Researcher: The target is a response regulator from Vagococcus.

Target sequence: MNILLVDDEPLARNELSYLLSNIVSVDHITEADSIVEAMNVLKQSDFDVAFLDIQLTQESGLTLARQVKELADPPLIIFATAHDEYAVKAFELEAFDYILKPFEQSRVLEVMTRIERHFHDQRRNVVKNIEGREKPSAKLPIKVDESIYLLAKDDIIMITVVNGQTIITTAQKEYPVSKTLKGLMKKLETPPFLQVHRAFVINLEEVYEIQPWFNQTYQVTMSNGQKVPVSRSYLKTFREILGLDV

Starting minibinder: SRQRIPDFIEYVKRFGKEVKEIMNAFNSGELEMSAEDQKEMYDFMVDLADDIPDALQIIEEEGIEVSEANLQRFRNDRAFILEEIAKYRARQAQ

In silico complex, binder last:
Amino acid sequence: MNILLVDDEPLARNELSYLLSNIVSVDHITEADSIVEAMNVLKQSDFDVAFLDIQLTQESGLTLARQVKELADPPLIIFATAHDEYAVKAFELEAFDYILKPFEQSRVLEVMTRIERHFHDQRRNVVKNIEGREKPSAKLPIKVDESIYLLAKDDIIMITVVNGQTIITTAQKEYPVSKTLKGLMKKLETPPFLQVHRAFVINLEEVYEIQPWFNQTYQVTMSNGQKVPVSRSYLKTFREILGLDV
Amino acid sequence: SRQRIPDFIEYVKRFGKEVKEIMNAFNSGELEMSAEDQKEMYDFMVDLADDIPDALQIIEEEGIEVSEANLQRFRNDRAFILEEIAKYRARQAQ
């Protein structure tokens, strides 16, 4: 992978470059300290990934991100910044991910793993997308401790509450979040997200199997093999949406 | 399926515990719940109060080995839930 780093702070840029250089999938790292320099480099070379700071020499990296999106073959955009307040704007610009300063090795590795998976999956899906450009999935910005993730809604298998902790489950990871289940549902489309129990929301597109359970209820097996109860208070809506009338 | 019974017993055990923790926090004032949240919890407690005796019956009928302490936990959880249901109903009658 060819990577562009755009940050006007030399120490932050050097730190991120060091962390990335230890990753086998990284072939080349190009650095820029301004929007002008970044755009000049982008015109001369192709990049797979661009790490952008939002605070650039009294200009916004959000402006750079808009310009990058206009390229014929734009890189994936990762915001790498000290500011957590721009996560919603990063979502609006369809950024791939969002990393807070100071950079942690484990978080940089997570981001790079998600990028590697994205390019691997894109290669596997080329045939089914020949006639149409696949649109980016809508992203959900979440905060987990000191980390911000821009999670693809299509990757969400289910959302649960365990011991008062809301957990978003994907195939790769579980994300403990501070938002309530109710708060998250306000940001998710219904369908495909359906509440089936006070403590469980499922993605209907990730349902593998539905089986009868006790007291005329159901148990749902999700694509990751996890099982979800449907409680009696949610049965009517569940049956109607799934067409489970005999 | 064969996993159906263990899953149900574990469900009742888990949510019996969670309801007690939530309602203890609510009763002490550590947790605030809106009228809507209280109604939702009430509906869930009614459902769970029916599920617990079914789980105990299945344990007995299927010969599932469960310690007397855990059986007593199921009985205590049901008694707690029924008391909380009665408290909610009394508040609604005022």

Modeller: Every structure and outcome here is a model's prediction, plausible but untested by experiment.

Researcher: The first candidate is D7W+F8L+F44D. The binder's Asp7 forms a hydrogen bond to the target's Gln219 and a salt bridge with Lys227. Binder Phe8 lies against target Trp213 and Phe214, and binder Phe44 against target His197 and Arg198.

Modeller: It underperforms the starting design badly in silico, and the model cannot place it reliably. Losing a charge pair and two aromatic rings is probably too much, though no single mutation can be blamed.

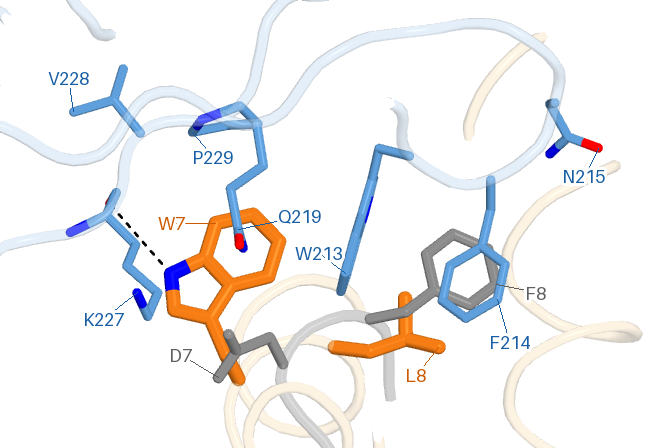
D7W and F8L near target Trp213, Phe214, Gln219 and Lys227, with old side chains gray, new ones orange and target residues blue. Here and below, any dashes link polar atoms that lie close in one sampled model; a bond that most other predictions lack is treated as absent in the text.

Researcher: What about R4E+R14Y+D47K? Binder Arg4 rests on target Trp213 and Phe214, Arg14 hydrogen-bonds to the backbone of target Val161, and Asp47 pairs with target Arg232.

Modeller: This also underperforms by a wide margin, with no dependable binding mode. Lys47 would put a positive charge beside Arg232, which is one plausible cause among several.

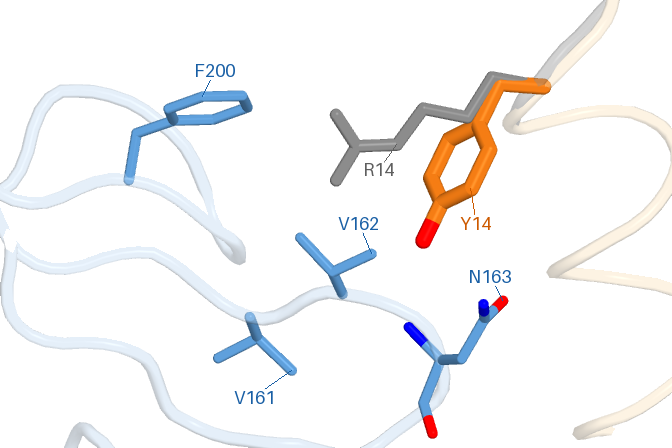
R14Y, overlaid on the earlier pose, near target Val161, Val162 and Phe200.

Researcher: In E40I+D50I, binder Glu40 has a salt bridge with target Arg198, while Asp50 only grazes target Arg232.

Modeller: The candidate heavily underperforms, and its position is uncertain. Isoleucine cannot complement either arginine's charge, which suggests that this surface suits acids. The starting design remains the incumbent.

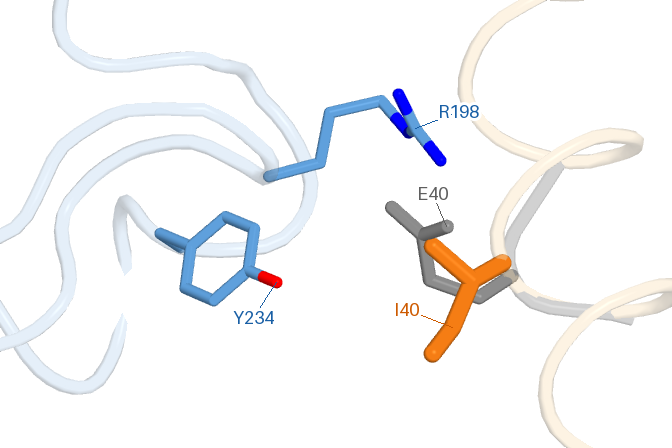
E40I, overlaid on the earlier pose, near target Arg198 and Tyr234.

Researcher: And R4M+D54E? Arg4 sits on the target's aromatic pair, Trp213 and Phe214, and binder Asp54 hydrogen-bonds to target Asn215.

Modeller: It outperforms in silico and becomes the incumbent. Met4 still covers both rings. Glu54 lies against Phe214 and Asn215 and bonds to the latter's backbone, perhaps thanks to its longer reach. Elsewhere, binder Arg14 gains a hydrogen bond to target Thr160, while binder Glu36 loses its salt bridge with target Lys182. The credit can't be divided between the mutations.

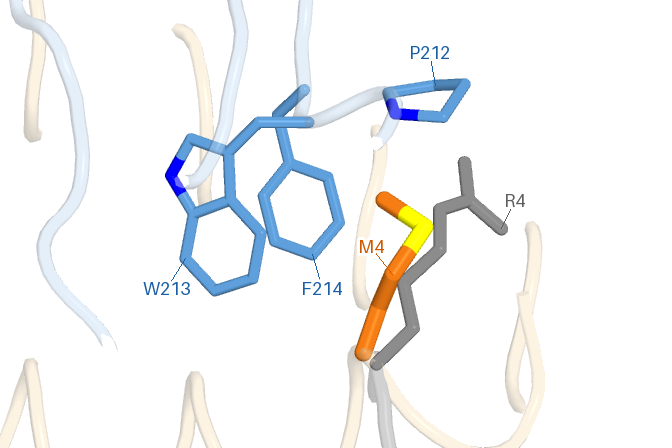
R4M beside target Pro212, Trp213 and Phe214.

Researcher: Next is M4R+I22E+P53Q. Binder Met4 covers that same pair, Ile22 brushes target Arg198, and Pro53 has no lasting contact with the target.

Modeller: This outperforms the incumbent and replaces it, so Glu54 stays while position 4 reverts. Arg4 now hydrogen-bonds to the Trp213 backbone as well as touching both rings. Glu22 forms a salt bridge with Arg198, and Glu54 adds a bond to Asn215. Gln53 stays clear of the target, although removing a proline may steady the second helix. Any of these could contribute.

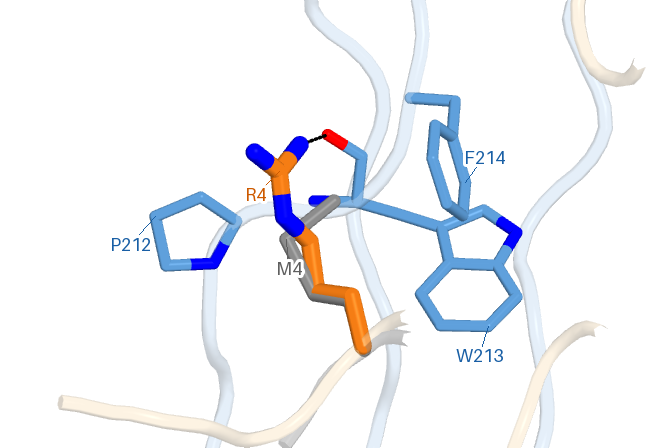
M4R next to target Pro212, Trp213 and Phe214.

Researcher: How does F15L+E22I+F44N fare? Binder Phe15 nestles against target His197, Ala199 and Phe200, Glu22 pairs with target Arg198, and Phe44 meets His197 and Arg198.

Modeller: It underperforms severely, with no trustworthy placement. Ile22 was tolerated earlier, so I suspect that losing the rings around His197 matters more, but neither loss is isolated.

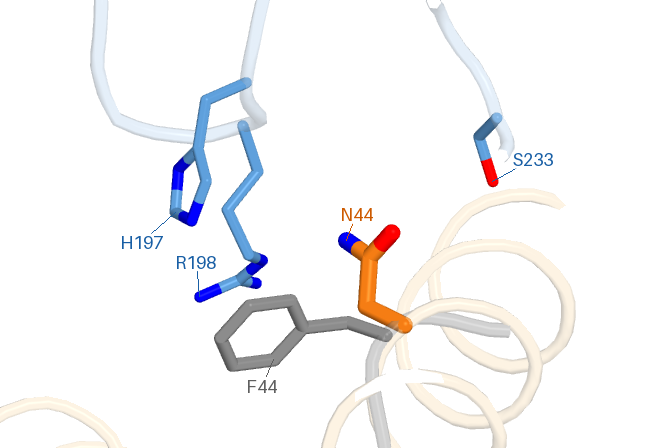
F44N, overlaid on the earlier pose, near target His197 and Arg198.

Researcher: Consider R14N+F15I. Binder Arg14 bonds to target Thr160 and the Val161 backbone, and Phe15 occupies the patch by His197.

Modeller: The result underperforms the incumbent. Asn14 has no persistent contact and Ile15 only skims His197, so both seem too short. Binder Glu18 finds the backbone of target Asn163 and binder Met41 meets target Arg198, without making up the difference.

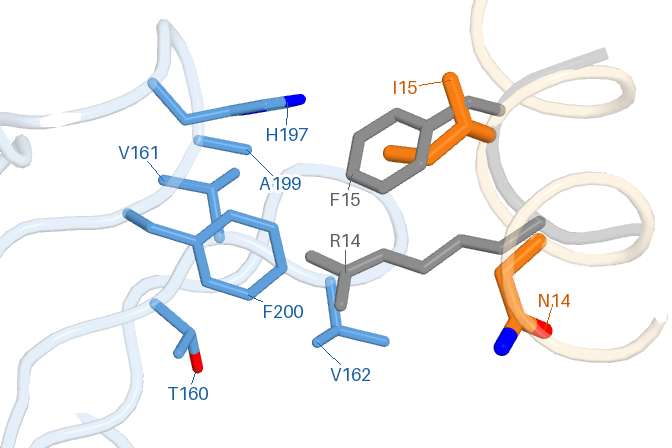
R14N and F15I near target Thr160, Val161, His197 and Phe200.

Researcher: What does D51N do alone? Binder Asp51 touches target Phe214, hydrogen-bonds to Asn215 and forms a salt bridge with Arg232.

Modeller: In silico it outperforms, giving a new incumbent. Asn51 keeps the Phe214 contact and the Asn215 bond but gives up the salt bridge. A neutral amide may be easier to bury beside an aromatic ring, and it may ease repulsion among the binder's Asp47, Asp50 and Glu54.

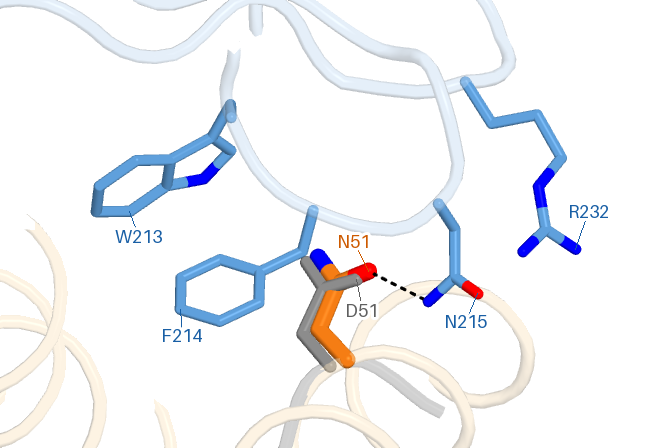
D51N among target Phe214, Asn215 and Arg232.

Researcher: Take R4H+F44W+N51M. Binder Arg4 holds the target's Trp213 backbone and aromatic pair, Phe44 lies on His197 and Arg198, and Asn51 meets Phe214 and Asn215.

Modeller: That candidate substantially underperforms. His4 bonds to the backbone of target Pro212 instead, Trp44 keeps the same neighbours, and Met51 touches Trp213, Phe214 and Asn215 without a hydrogen bond. Binder Asp47 gains a bond to Asn215, but the Glu40–Arg198 and Asp47–Arg232 salt bridges disappear. The bulkier residues at 44 and 51 may displace the second helix.

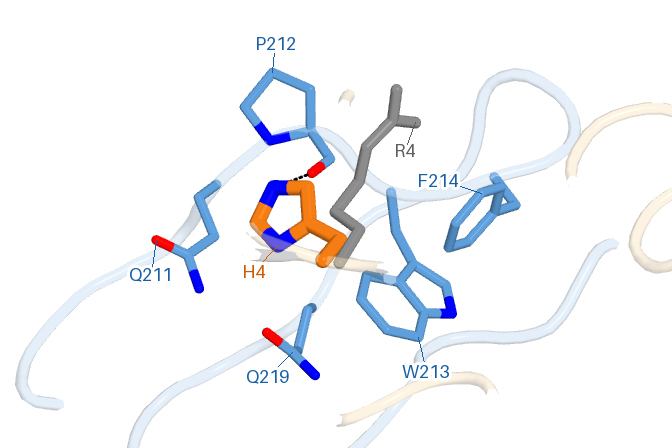
R4H near target Gln211, Pro212, Trp213 and Phe214.

Researcher: Then comes N51E+A55Y. Binder Asn51 bonds to target Asn215, and both it and Ala55 touch target Phe214.

Modeller: It underperforms by a long way, and the binder docks differently. Glu51 bonds to the Asn215 backbone but leaves Phe214, which Tyr55 still touches. Larger side chains may not fit the original arrangement, and the restored negative charge could also hurt.

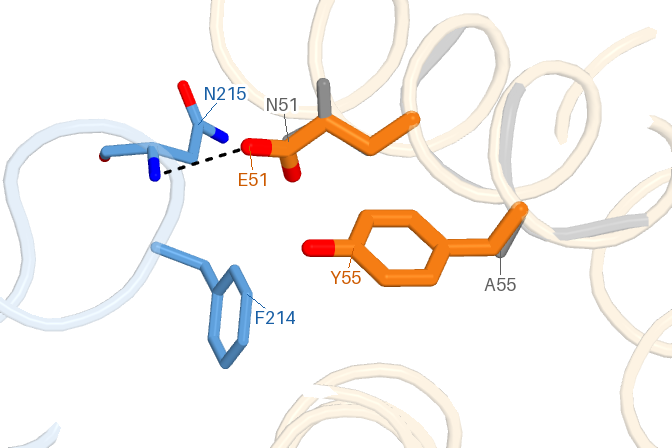
N51E and A55Y near target Phe214 and Asn215, with the old binder overlaid on the new pose.

Researcher: What of V46A+D47R+E54K? Binder Val46 just reaches target Arg232, Asp47 engages that arginine's charge and backbone, and Glu54 holds target Phe214 and Asn215.

Modeller: Here too the pose changes, and the candidate greatly underperforms. Arg47 turns to Asn215, while Ala46 and Lys54 make no stable contact. Repulsion from Arg232 would fit both this and the earlier Lys47, though each came with other mutations.

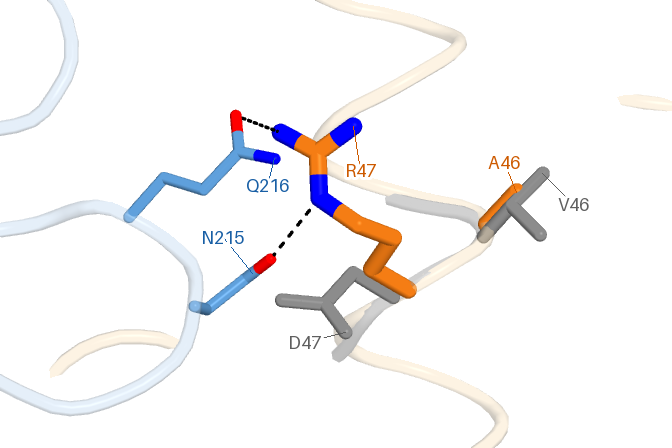
V46A and D47R near target Asn215 and Gln216, with the old binder overlaid on the new pose.

Researcher: Now Y11V. Binder Tyr11 hydrogen-bonds to target His197 and lies against both it and Pro229.

Modeller: Valine underperforms in silico. It loses those contacts and merely grazes target Trp213, though binder Asp7 gains contact with target Lys227. It is probably too small to span the site.

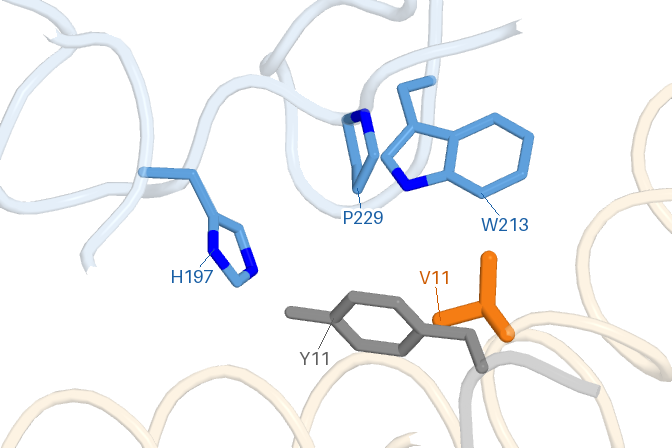
Y11V near target His197, Trp213 and Pro229.

Researcher: And Y11F, which removes only the hydroxyl from that tyrosine between His197 and Pro229?

Modeller: Phenylalanine underperforms as well. The ring keeps both neighbours, but the hydrogen bond is gone. Binder Glu40 trades its Arg198 salt bridge for a bond to target Tyr234, Asp47 loses part of its hold on Arg232, and Glu18 reaches the Asn163 backbone. The hydroxyl may therefore help align the wider interface.

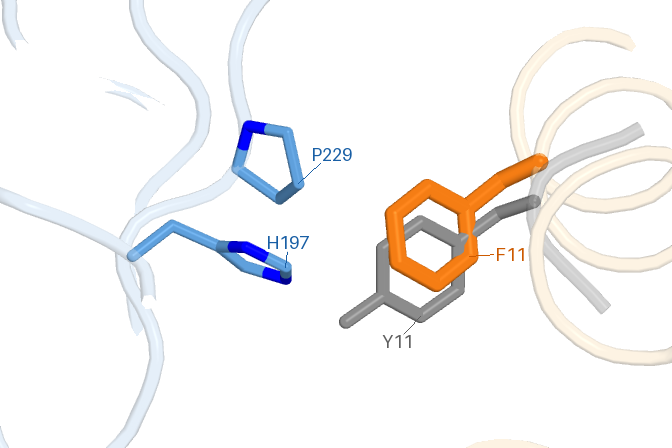
Y11F beside target His197 and Pro229.

Researcher: How about F8K+D43N+F44W? Binder Phe8 rests on target Trp213 and Phe214, Asp43 lightly touches target Ser233, and Phe44 meets His197 and Arg198.

Modeller: It underperforms sharply, although each new residue keeps its predecessor's neighbours. Binder Arg4 leaves the aromatic pair for target Gln211 and Gln219, ending up near the like charge of Lys227. Lys8 may push it away, but Trp44 has now appeared in another poor candidate and could share the blame.

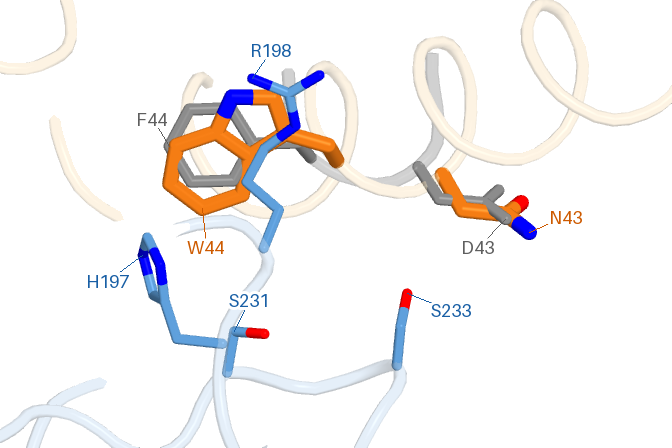
D43N and F44W near target His197, Arg198 and Ser233.

Researcher: What happens with F8N alone, again replacing the ring that lies on target Trp213 and Phe214?

Modeller: It underperforms the incumbent. Asn8 touches both rings and even hydrogen-bonds to Trp213, and binder Tyr11 gains contact with them. However, Arg4 loses its Trp213 backbone bond, and both it and binder Ile5 leave Phe214. A broad aromatic face seems to organise this corner better than a small polar group.

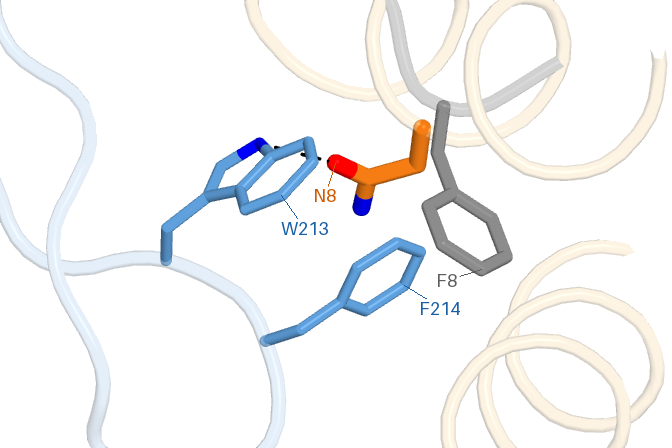
F8N against target Trp213 and Phe214.

Researcher: Which design is best overall?

Modeller: The one carrying I22E+D51N+P53Q+D54E. It far outperforms the start in silico, and its interface is predicted with confidence.

Final sequence: SRQRIPDFIEYVKRFGKEVKEEMNAFNSGELEMSAEDQKEMYDFMVDLADNIQEALQIIEEEGIEVSEANLQRFRNDRAFILEEIAKYRARQAQ

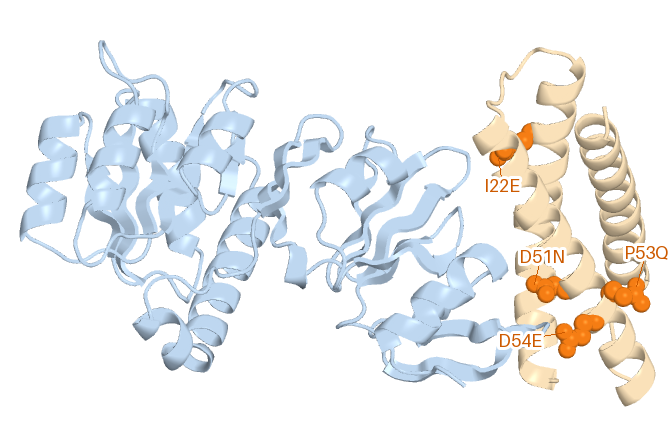
The final complex, with the target pale blue, the binder pale orange and side chains that differ from the start as orange spheres.

Researcher: So what does this target want from a binder?

Modeller: On the binder's first helix, the predictions favor Phe8 and Arg4 against target Trp213 and Phe214, and Tyr11, with both ring and hydroxyl, at His197. They also favor keeping Asp7 opposite Lys227, Arg14 reaching Thr160 and Val161, and phenylalanines at 15 and 44 around His197, though these were only changed in combinations.

The target's arginines appear to want acids: binder Glu18, Glu22 and Glu40 for Arg198, and Asp47 and Asp50 for Arg232. Beside target Phe214 and Asn215, the preferred arrangement is a neutral Asn51, a small Ala55 and a long Glu54.

The predictions argue against shrinking the aromatic residues or making them polar. With less certainty, they also disfavor positive charges at 47 and 54, hydrophobic replacements for the acids, and extra bulk at 44, 51 and 55.